Nanobody edits against a head-tail joining protein

The target, a head-tail joining protein or one domain of it: MTTEERLLEELTIDDFRNRLTILYPKAAIDSRGNEIISYREGPIVWAYVEVHATGMSTSNSESHITRKILLVFRYRTDLSPETHFRVNGEIYVPISPPTDACGRHKYTYVECVEEVKNL

The starting nanobody: DVQLVESGGGLVQAGGSLRVSCAASGRGASSRNMGWFRQAPGKEREFVAAINSSGGNTYYADSVKGRFTISRDSAKNTVYLQMNSLKPEDTAVYYCAAPYVYSRILYSDPEIYYYWGQGTQVTVSS

A model of the two together, with the target as the first chain:
Amino acid sequence: MTTEERLLEELTIDDFRNRLTILYPKAAIDSRGNEIISYREGPIVWAYVEVHATGMSTSNSESHITRKILLVFRYRTDLSPETHFRVNGEIYVPISPPTDACGRHKYTYVECVEEVKNL
Amino acid sequence: DVQLVESGGGLVQAGGSLRVSCAASGRGASSRNMGWFRQAPGKEREFVAAINSSGGNTYYADSVKGRFTISRDSAKNTVYLQMNSLKPEDTAVYYCAAPYVYSRILYSDPEIYYYWGQGTQVTVSS
């Protein structure tokens, strides 16, 4: 059974327990000339979250524990290629395109990785 | 979508230098972070270096830090890896890669990268 088939067969309304905020990123420059991301908040939807991996990742000379997740929510056509997501206070970045599960127009799913903020 | 083509690989003596290039094209190529990875025969693909879209931030694997320099020319949509003080252990196919979307983080995990080039062979003789 493929991941898409499993999502369509096994998920019920009770599984969509997480508030997911759709974020529209845009590049910006801080006062020192450094590239930063700002976000425009989009709609909030209910989502199913599935943890696929927890591992170590290295970024900006620091090692970090990072989470890879699968996000699932009701089918949408308004996602842009640059869409990010906030779930449970953490920002998640797509690692591949958001996808309509089996083309059924029921669920959109997307694999994401946690973005560790450098503040 | 983004297309990546590496070039500049070859045979070089230990202690020598070589520069490899990655030409990027397609929608959004200039706005993406870029990474270099390498794979020696029988080994896992390994992170080498990454650079953000502006070129202001870089990150290096410990094994190449101080010897390799990643840079980019946004006018040409090209990323470079200058490899100095080459060792036989640096022998590998070198791949450039880019994530699916813009991100502030320079990831070292190859699974985070979506777009990949075909690779260019670098061979360091002793």

The site spans several strands and loops of the target. The binder's CDR3 makes most of the starting contacts, reaching the target's Pro94 to Pro97 stretch, Val113 to Glu115, Glu82 and Lys68, while CDR2 meets the target near Thr58. Residues are numbered sequentially along each chain, not by an antibody scheme.

All structures and outcomes here are model predictions, and none has been checked by experiment. Each mutant is made from and compared with the reference, the best design so far. Every edit is in the binder.

Q: What do Tyr100Phe and Tyr114Phe do together in CDR3?

A: They are predicted to weaken binding greatly, and neither is kept. In the reference, Tyr100 lies along the target's Pro94 to Pro97, and Tyr114 rests against Ser96 and Pro97. The mutant cannot be placed reliably on the target. Each edit removes only a hydroxyl, so one or both hydroxyls may matter, though the original contacts don't show why.

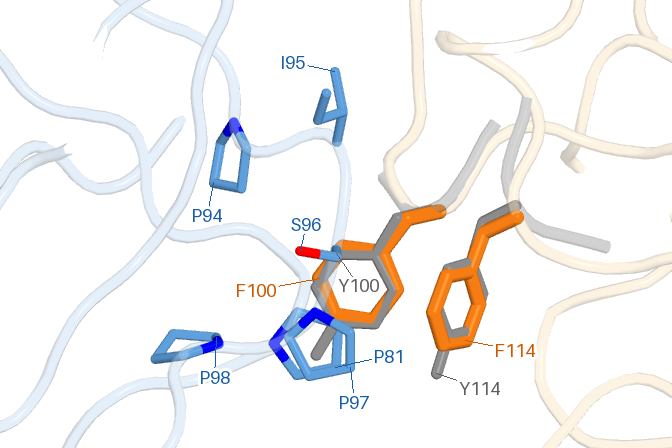
Tyr100Phe and Tyr114Phe by target Pro81 and Pro94 to Pro98, with old side chains gray, new ones orange and target residues blue. Here and below, any dashes link polar atoms that lie close in one sampled model; the text follows the consensus of the predictions, so the two can differ.

Q: What about Ser103Leu with Ile105Gln, also in CDR3?

A: This mutant comes out ahead in the prediction and becomes the reference. Position 103 trades a hydrogen bond with the target's Glu115 for nonpolar contact with Val93. Position 105, formerly against the target's Ser59 and Glu115, now hydrogen bonds to Ser57 and the backbone of Val116.

The binder also shifts. Its Leu106 gains a backbone hydrogen bond with the target's Thr58, while its Arg32 and Tyr102 lose their bonds to Glu82. Each new side chain seems suited to its neighbors, but the gain cannot be assigned to either alone.

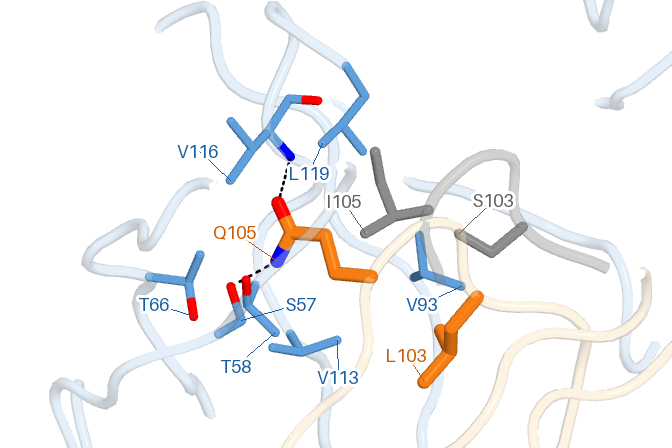
Ser103Leu and Ile105Gln, with target Ser57, Thr58, Val93 and Val116.

Q: How does Tyr100Arg fare?

A: It falls far behind in the prediction and is dropped. Tyr100 covers the target's Pro81 and Pro94 to Pro97, whereas the arginine mutant has no dependable modelled position. Aromatic rings stack well against prolines, and a flexible, charged chain is probably a poor substitute.

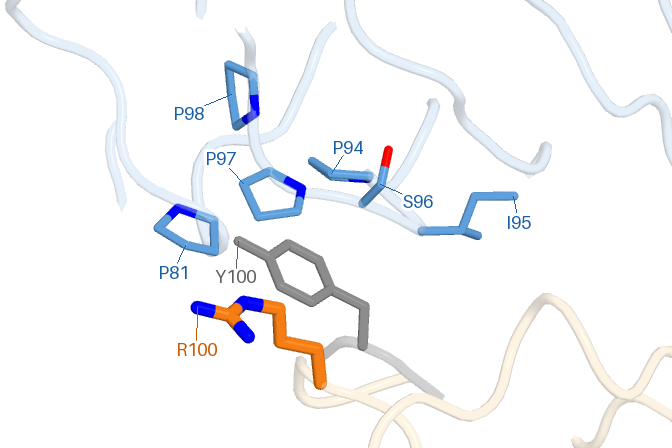
Tyr100Arg beside target Pro81 and Pro94 to Pro98.

Q: What happens with Tyr114Trp?

A: Predicted binding is about unchanged, so Tyr114 stays. Tryptophan meets the same target residues, Ser96 and Pro97. This suggests that another large aromatic ring can serve here, with nothing gained from the extra bulk.

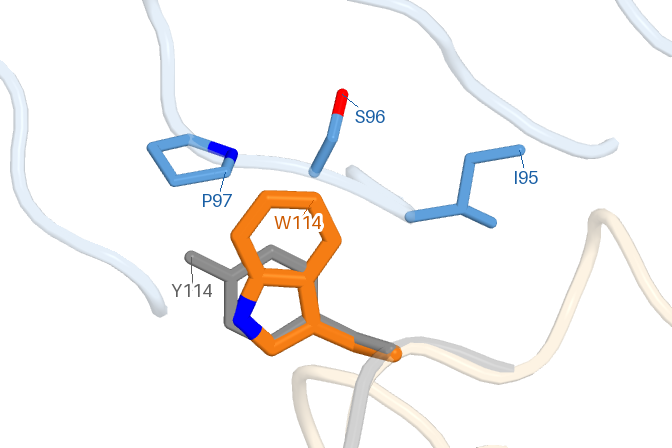
Tyr114Trp beside target Ile95, Ser96 and Pro97.

Q: What comes of Tyr59Trp in CDR2 with Glu111Trp in CDR3?

A: The pair is predicted to strengthen binding, and both edits enter the reference. Trp59 extends the tyrosine's contact with the target's Thr58 to Met56 and Ser57. Trp111 gives up a salt bridge with the target's Lys68 and instead lies against that lysine, Ala53, Ile95 and Val113.

The binder's Asp109 also loses its salt bridge to Lys68, while Ser108 gains a backbone hydrogen bond with the target's Met56. Broader nonpolar contact and closer backbone pairing plausibly outweigh the lost charge pairs, although the share of each edit is unknown.

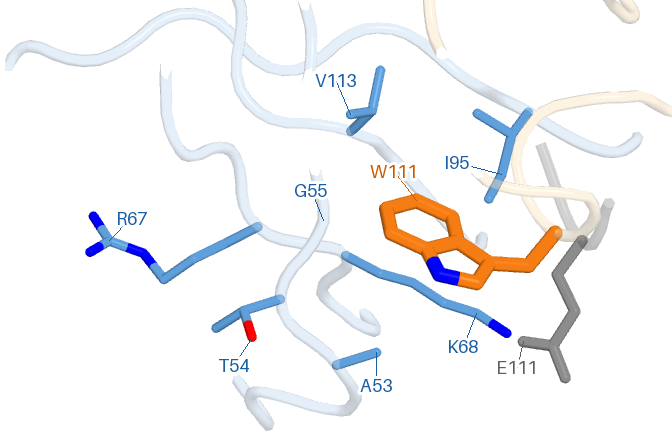
Glu111Trp among target Ala53, Lys68, Ile95 and Val113.

Q: And Leu103Trp?

A: Binding is predicted to weaken sharply, and Leu103 remains. Tryptophan keeps the leucine's contact with the target's Val93 and adds Ile95, so the contacts alone don't account for the loss. The rigid double ring may simply be too bulky for this spot.

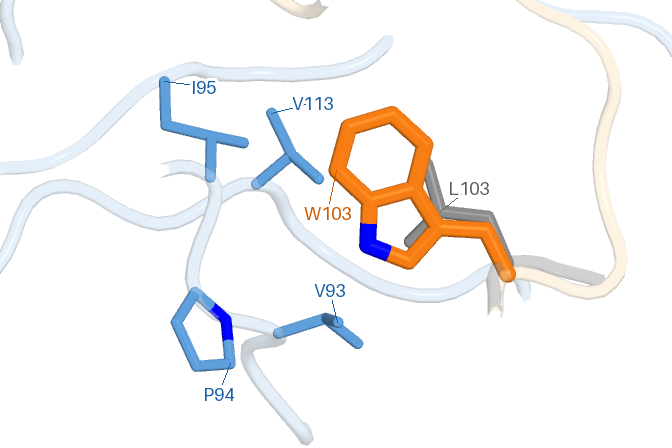
Leu103Trp near target Val93, Pro94, Ile95 and Val113.

Q: What is the effect of Leu106Asn and Ser108Asn in CDR3?

A: The mutant comes out behind in the prediction and is set aside. Asn106 preserves the backbone hydrogen bond with the target's Thr58 but lacks the leucine's snug contact with it. Asn108 only grazes the target's Met56, where serine made a backbone hydrogen bond. The binder's Asp109 loses its hold on Gly55 and Met56 too. One or both edits appear to loosen the loop's pairing with this target strand.

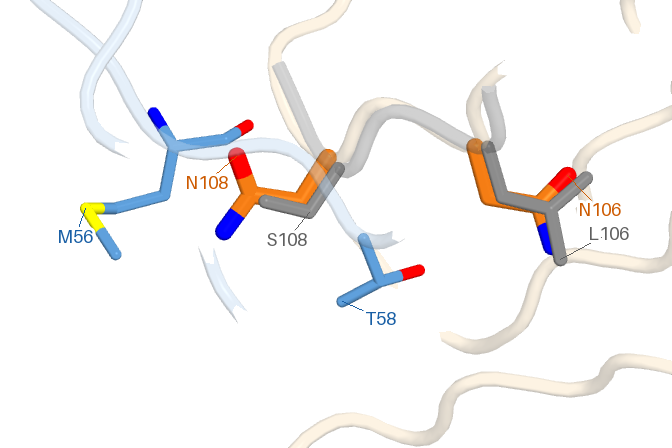
Leu106Asn and Ser108Asn beside target Met56 and Thr58.

Q: How do Leu103Gly and Leu106Val turn out?

A: Together they are predicted to weaken binding by a wide margin, and both are discarded. Gly103 makes no lasting contact where leucine met the target's Val93. Val106 loses the backbone hydrogen bond with Thr58 and only brushes Thr58 and Ser59. The binder moves, drawing its Trp59 away from the target's Met56 and Ser57. The two leucines may help seat the loop, but this mutant cannot separate their roles.

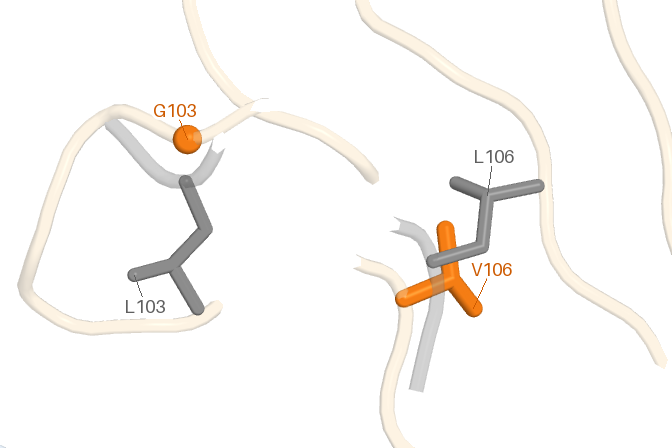
Leu103Gly and Leu106Val, with the old binder overlaid on the new pose and no target residue near enough to draw.

Q: What does Tyr114Val do?

A: It comes out far behind in the prediction, so the tyrosine is retained. Valine loses contact with the target's Ser96 and Pro97 and hardly reaches Ile95. Since tryptophan was tolerated, the position probably needs a side chain large enough to cover the proline, which a short branched one cannot do.

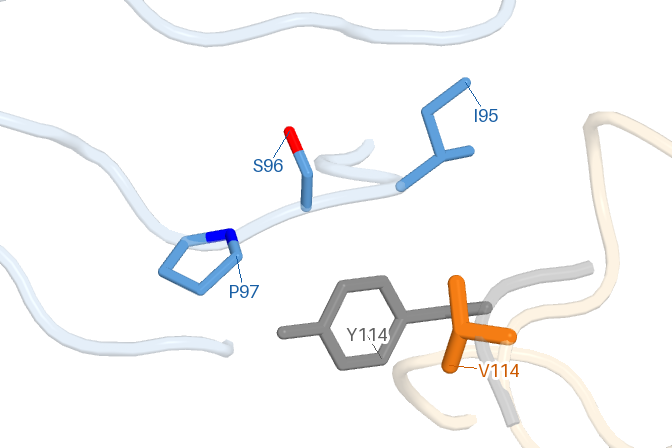
Tyr114Val near target Ile95, Ser96 and Pro97.

Q: What follows from Gln105Ile combined with Trp111Leu?

A: The combination is predicted to weaken binding and is not carried forward. Ile105 keeps the glutamine's target neighbors, Ser57, Ser59 and Val116, and adds Thr58, though its side chain cannot hydrogen bond. Leu111 has only faint contact with Lys68 and Ile95, losing Ala53 and Val113. The binder's Ser108 and Asp109 also lose their hydrogen bonds to the target's Met56. The contacts point more toward the missing tryptophan, but that is an inference from a double edit.

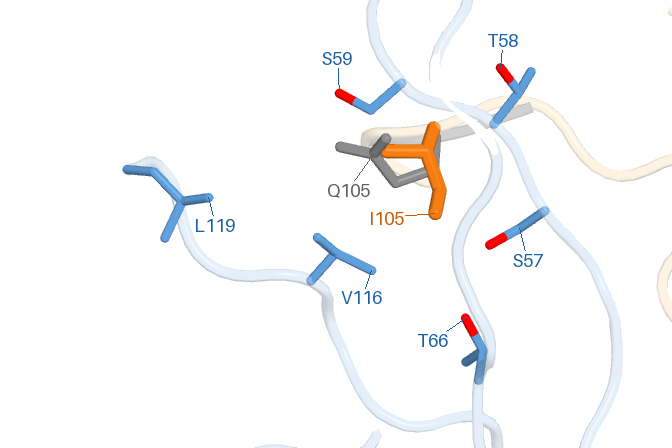
Gln105Ile with target Ser57, Thr58, Ser59 and Val116.

Q: Where does Asp109Glu in CDR3 land?

A: It comes out level in the prediction, and Asp109 stays. Both acids sit against the target's Gly55 and hydrogen bond to the backbone of Met56, so the extra methylene seems to be accommodated without benefit.

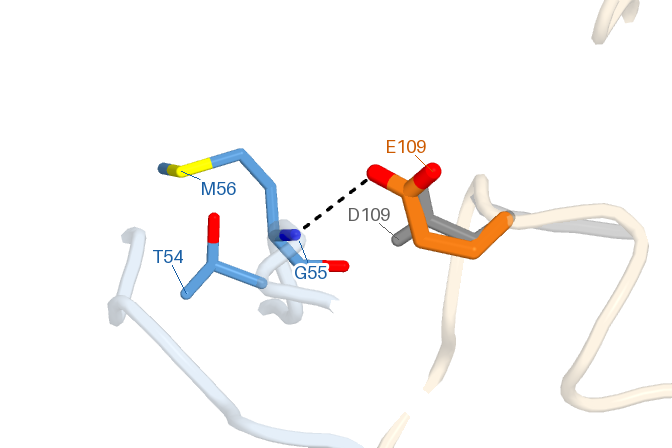
Asp109Glu beside target Thr54, Gly55 and Met56.

Q: What about Ile112Val in CDR3?

A: This edit is predicted to strengthen binding and joins the reference. Isoleucine rested against the target's Val113, while valine makes only glancing contact with it and Ile95. Elsewhere, the binder's Gln105 regains a hydrogen bond to the backbone of Val116. A smaller side chain might let the loop settle better, but the local contacts don't explain the gain.

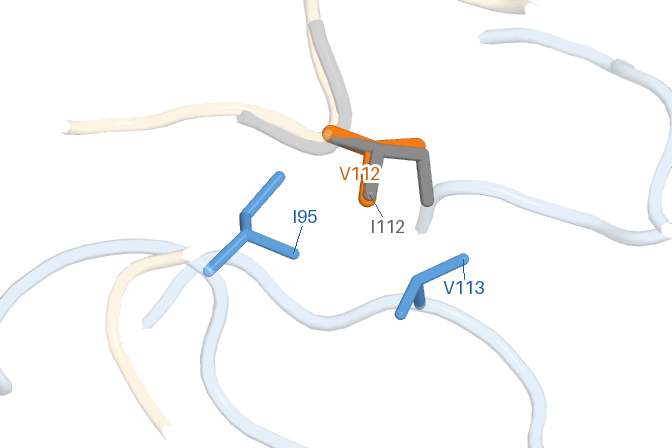
Ile112Val near target Ile95 and Val113.

Q: How does Tyr100Lys compare?

A: The prediction puts it far behind, and Tyr100 is kept. Lysine still reaches the target's Pro81 and Pro97 but loses Pro94, Ile95 and Ser96. The salt bridge from the binder's Arg104 to Glu115 also disappears. A narrow, charged chain apparently cannot cover this proline-rich surface as the ring does.

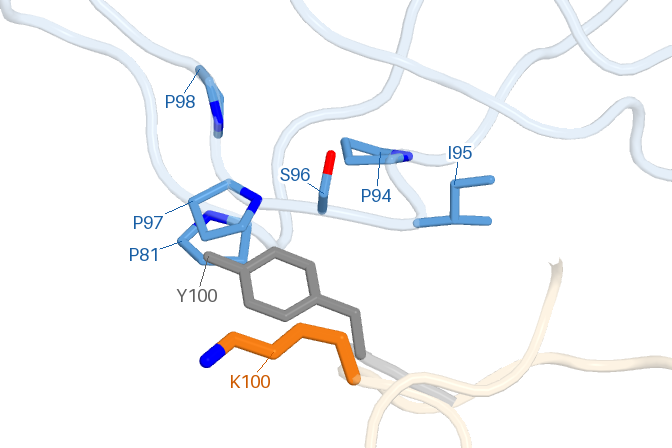
Tyr100Lys beside target Pro81 and Pro94 to Pro98.

Q: What happens with Arg104Asn in CDR3?

A: Predicted binding holds about steady, and the reference keeps Arg104. Asparagine gives up the salt bridge with the target's Glu115 but stays against that residue, hydrogen bonding to it through the backbone and also to the backbone of Val116. These bonds may compensate, which suggests the positive charge is optional.

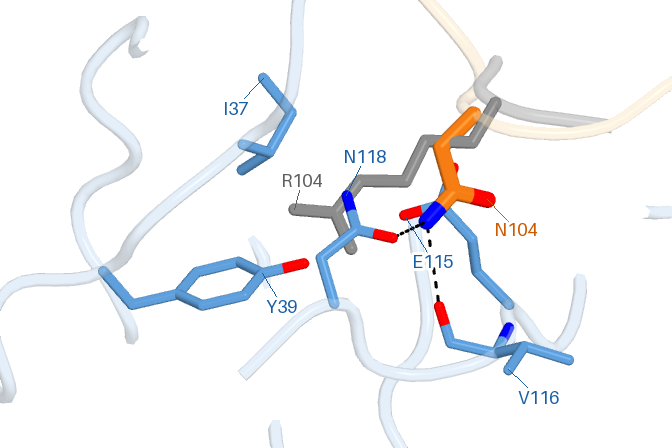
Arg104Asn near target Ile37, Tyr39, Glu115 and Val116.

Q: What does Tyr100Arg do in the current reference?

A: It is again predicted to weaken binding greatly and is not adopted. This time the mutant can be placed, with arginine touching the target's Pro81, Ser96 and Pro97. Like lysine, it misses Pro94 and Ile95, supporting the idea that the patch needs the breadth of an aromatic ring.

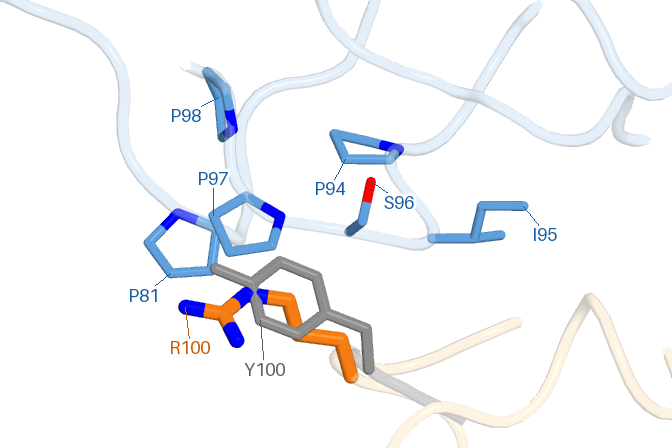
Tyr100Arg with target Pro81 and Pro94 to Pro98.

The best design overall carries Tyr59Trp, Ser103Leu, Ile105Gln, Glu111Trp and Ile112Val. It comes out far ahead of the start in the prediction, and its interface is modelled with confidence.

Its sequence: DVQLVESGGGLVQAGGSLRVSCAASGRGASSRNMGWFRQAPGKEREFVAAINSSGGNTWYADSVKGRFTISRDSAKNTVYLQMNSLKPEDTAVYYCAAPYVYLRQLYSDPWVYYYWGQGTQVTVSS

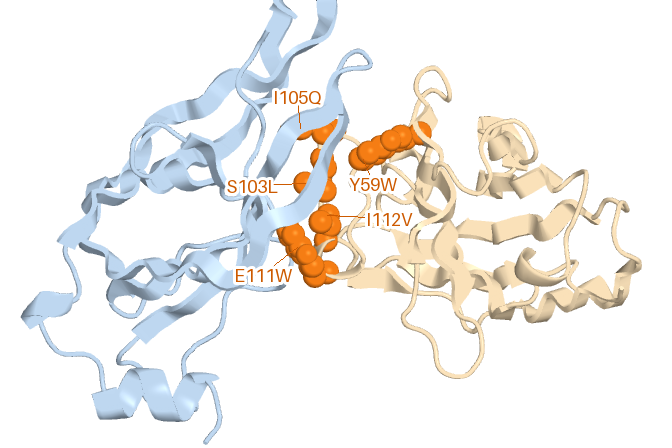
The whole final complex, with the target pale blue, the binder pale orange and side chains that differ from the start as orange spheres.

Q: What does this target want from a binder?

A: The predictions favor aromatic cover for the target's proline-rich patch, with tyrosine at binder position 100 and tyrosine or tryptophan at 114. They also favor CDR3 backbone pairing with the target's Met56 and Thr58, made by Ser108 and Leu106, with either acid at 109.

Tryptophans at 59 and 111 are favored as a pair, one along the target's Met56 to Thr58 and the other over Ala53, Lys68, Ile95 and Val113. So are a medium-sized leucine at 103, against Val93, and a polar glutamine at 105, between Ser57 and Val116. Valine is preferred to isoleucine at 112, and 104 accepts arginine or asparagine.

The predictions argue against long positive side chains at 100, a small one at 114, tryptophan at 103, removing both tyrosine hydroxyls at 100 and 114, and edits that loosen the backbone pairing. Throughout, they tend to reward well-fitted surfaces and backbone hydrogen bonds more than salt bridges.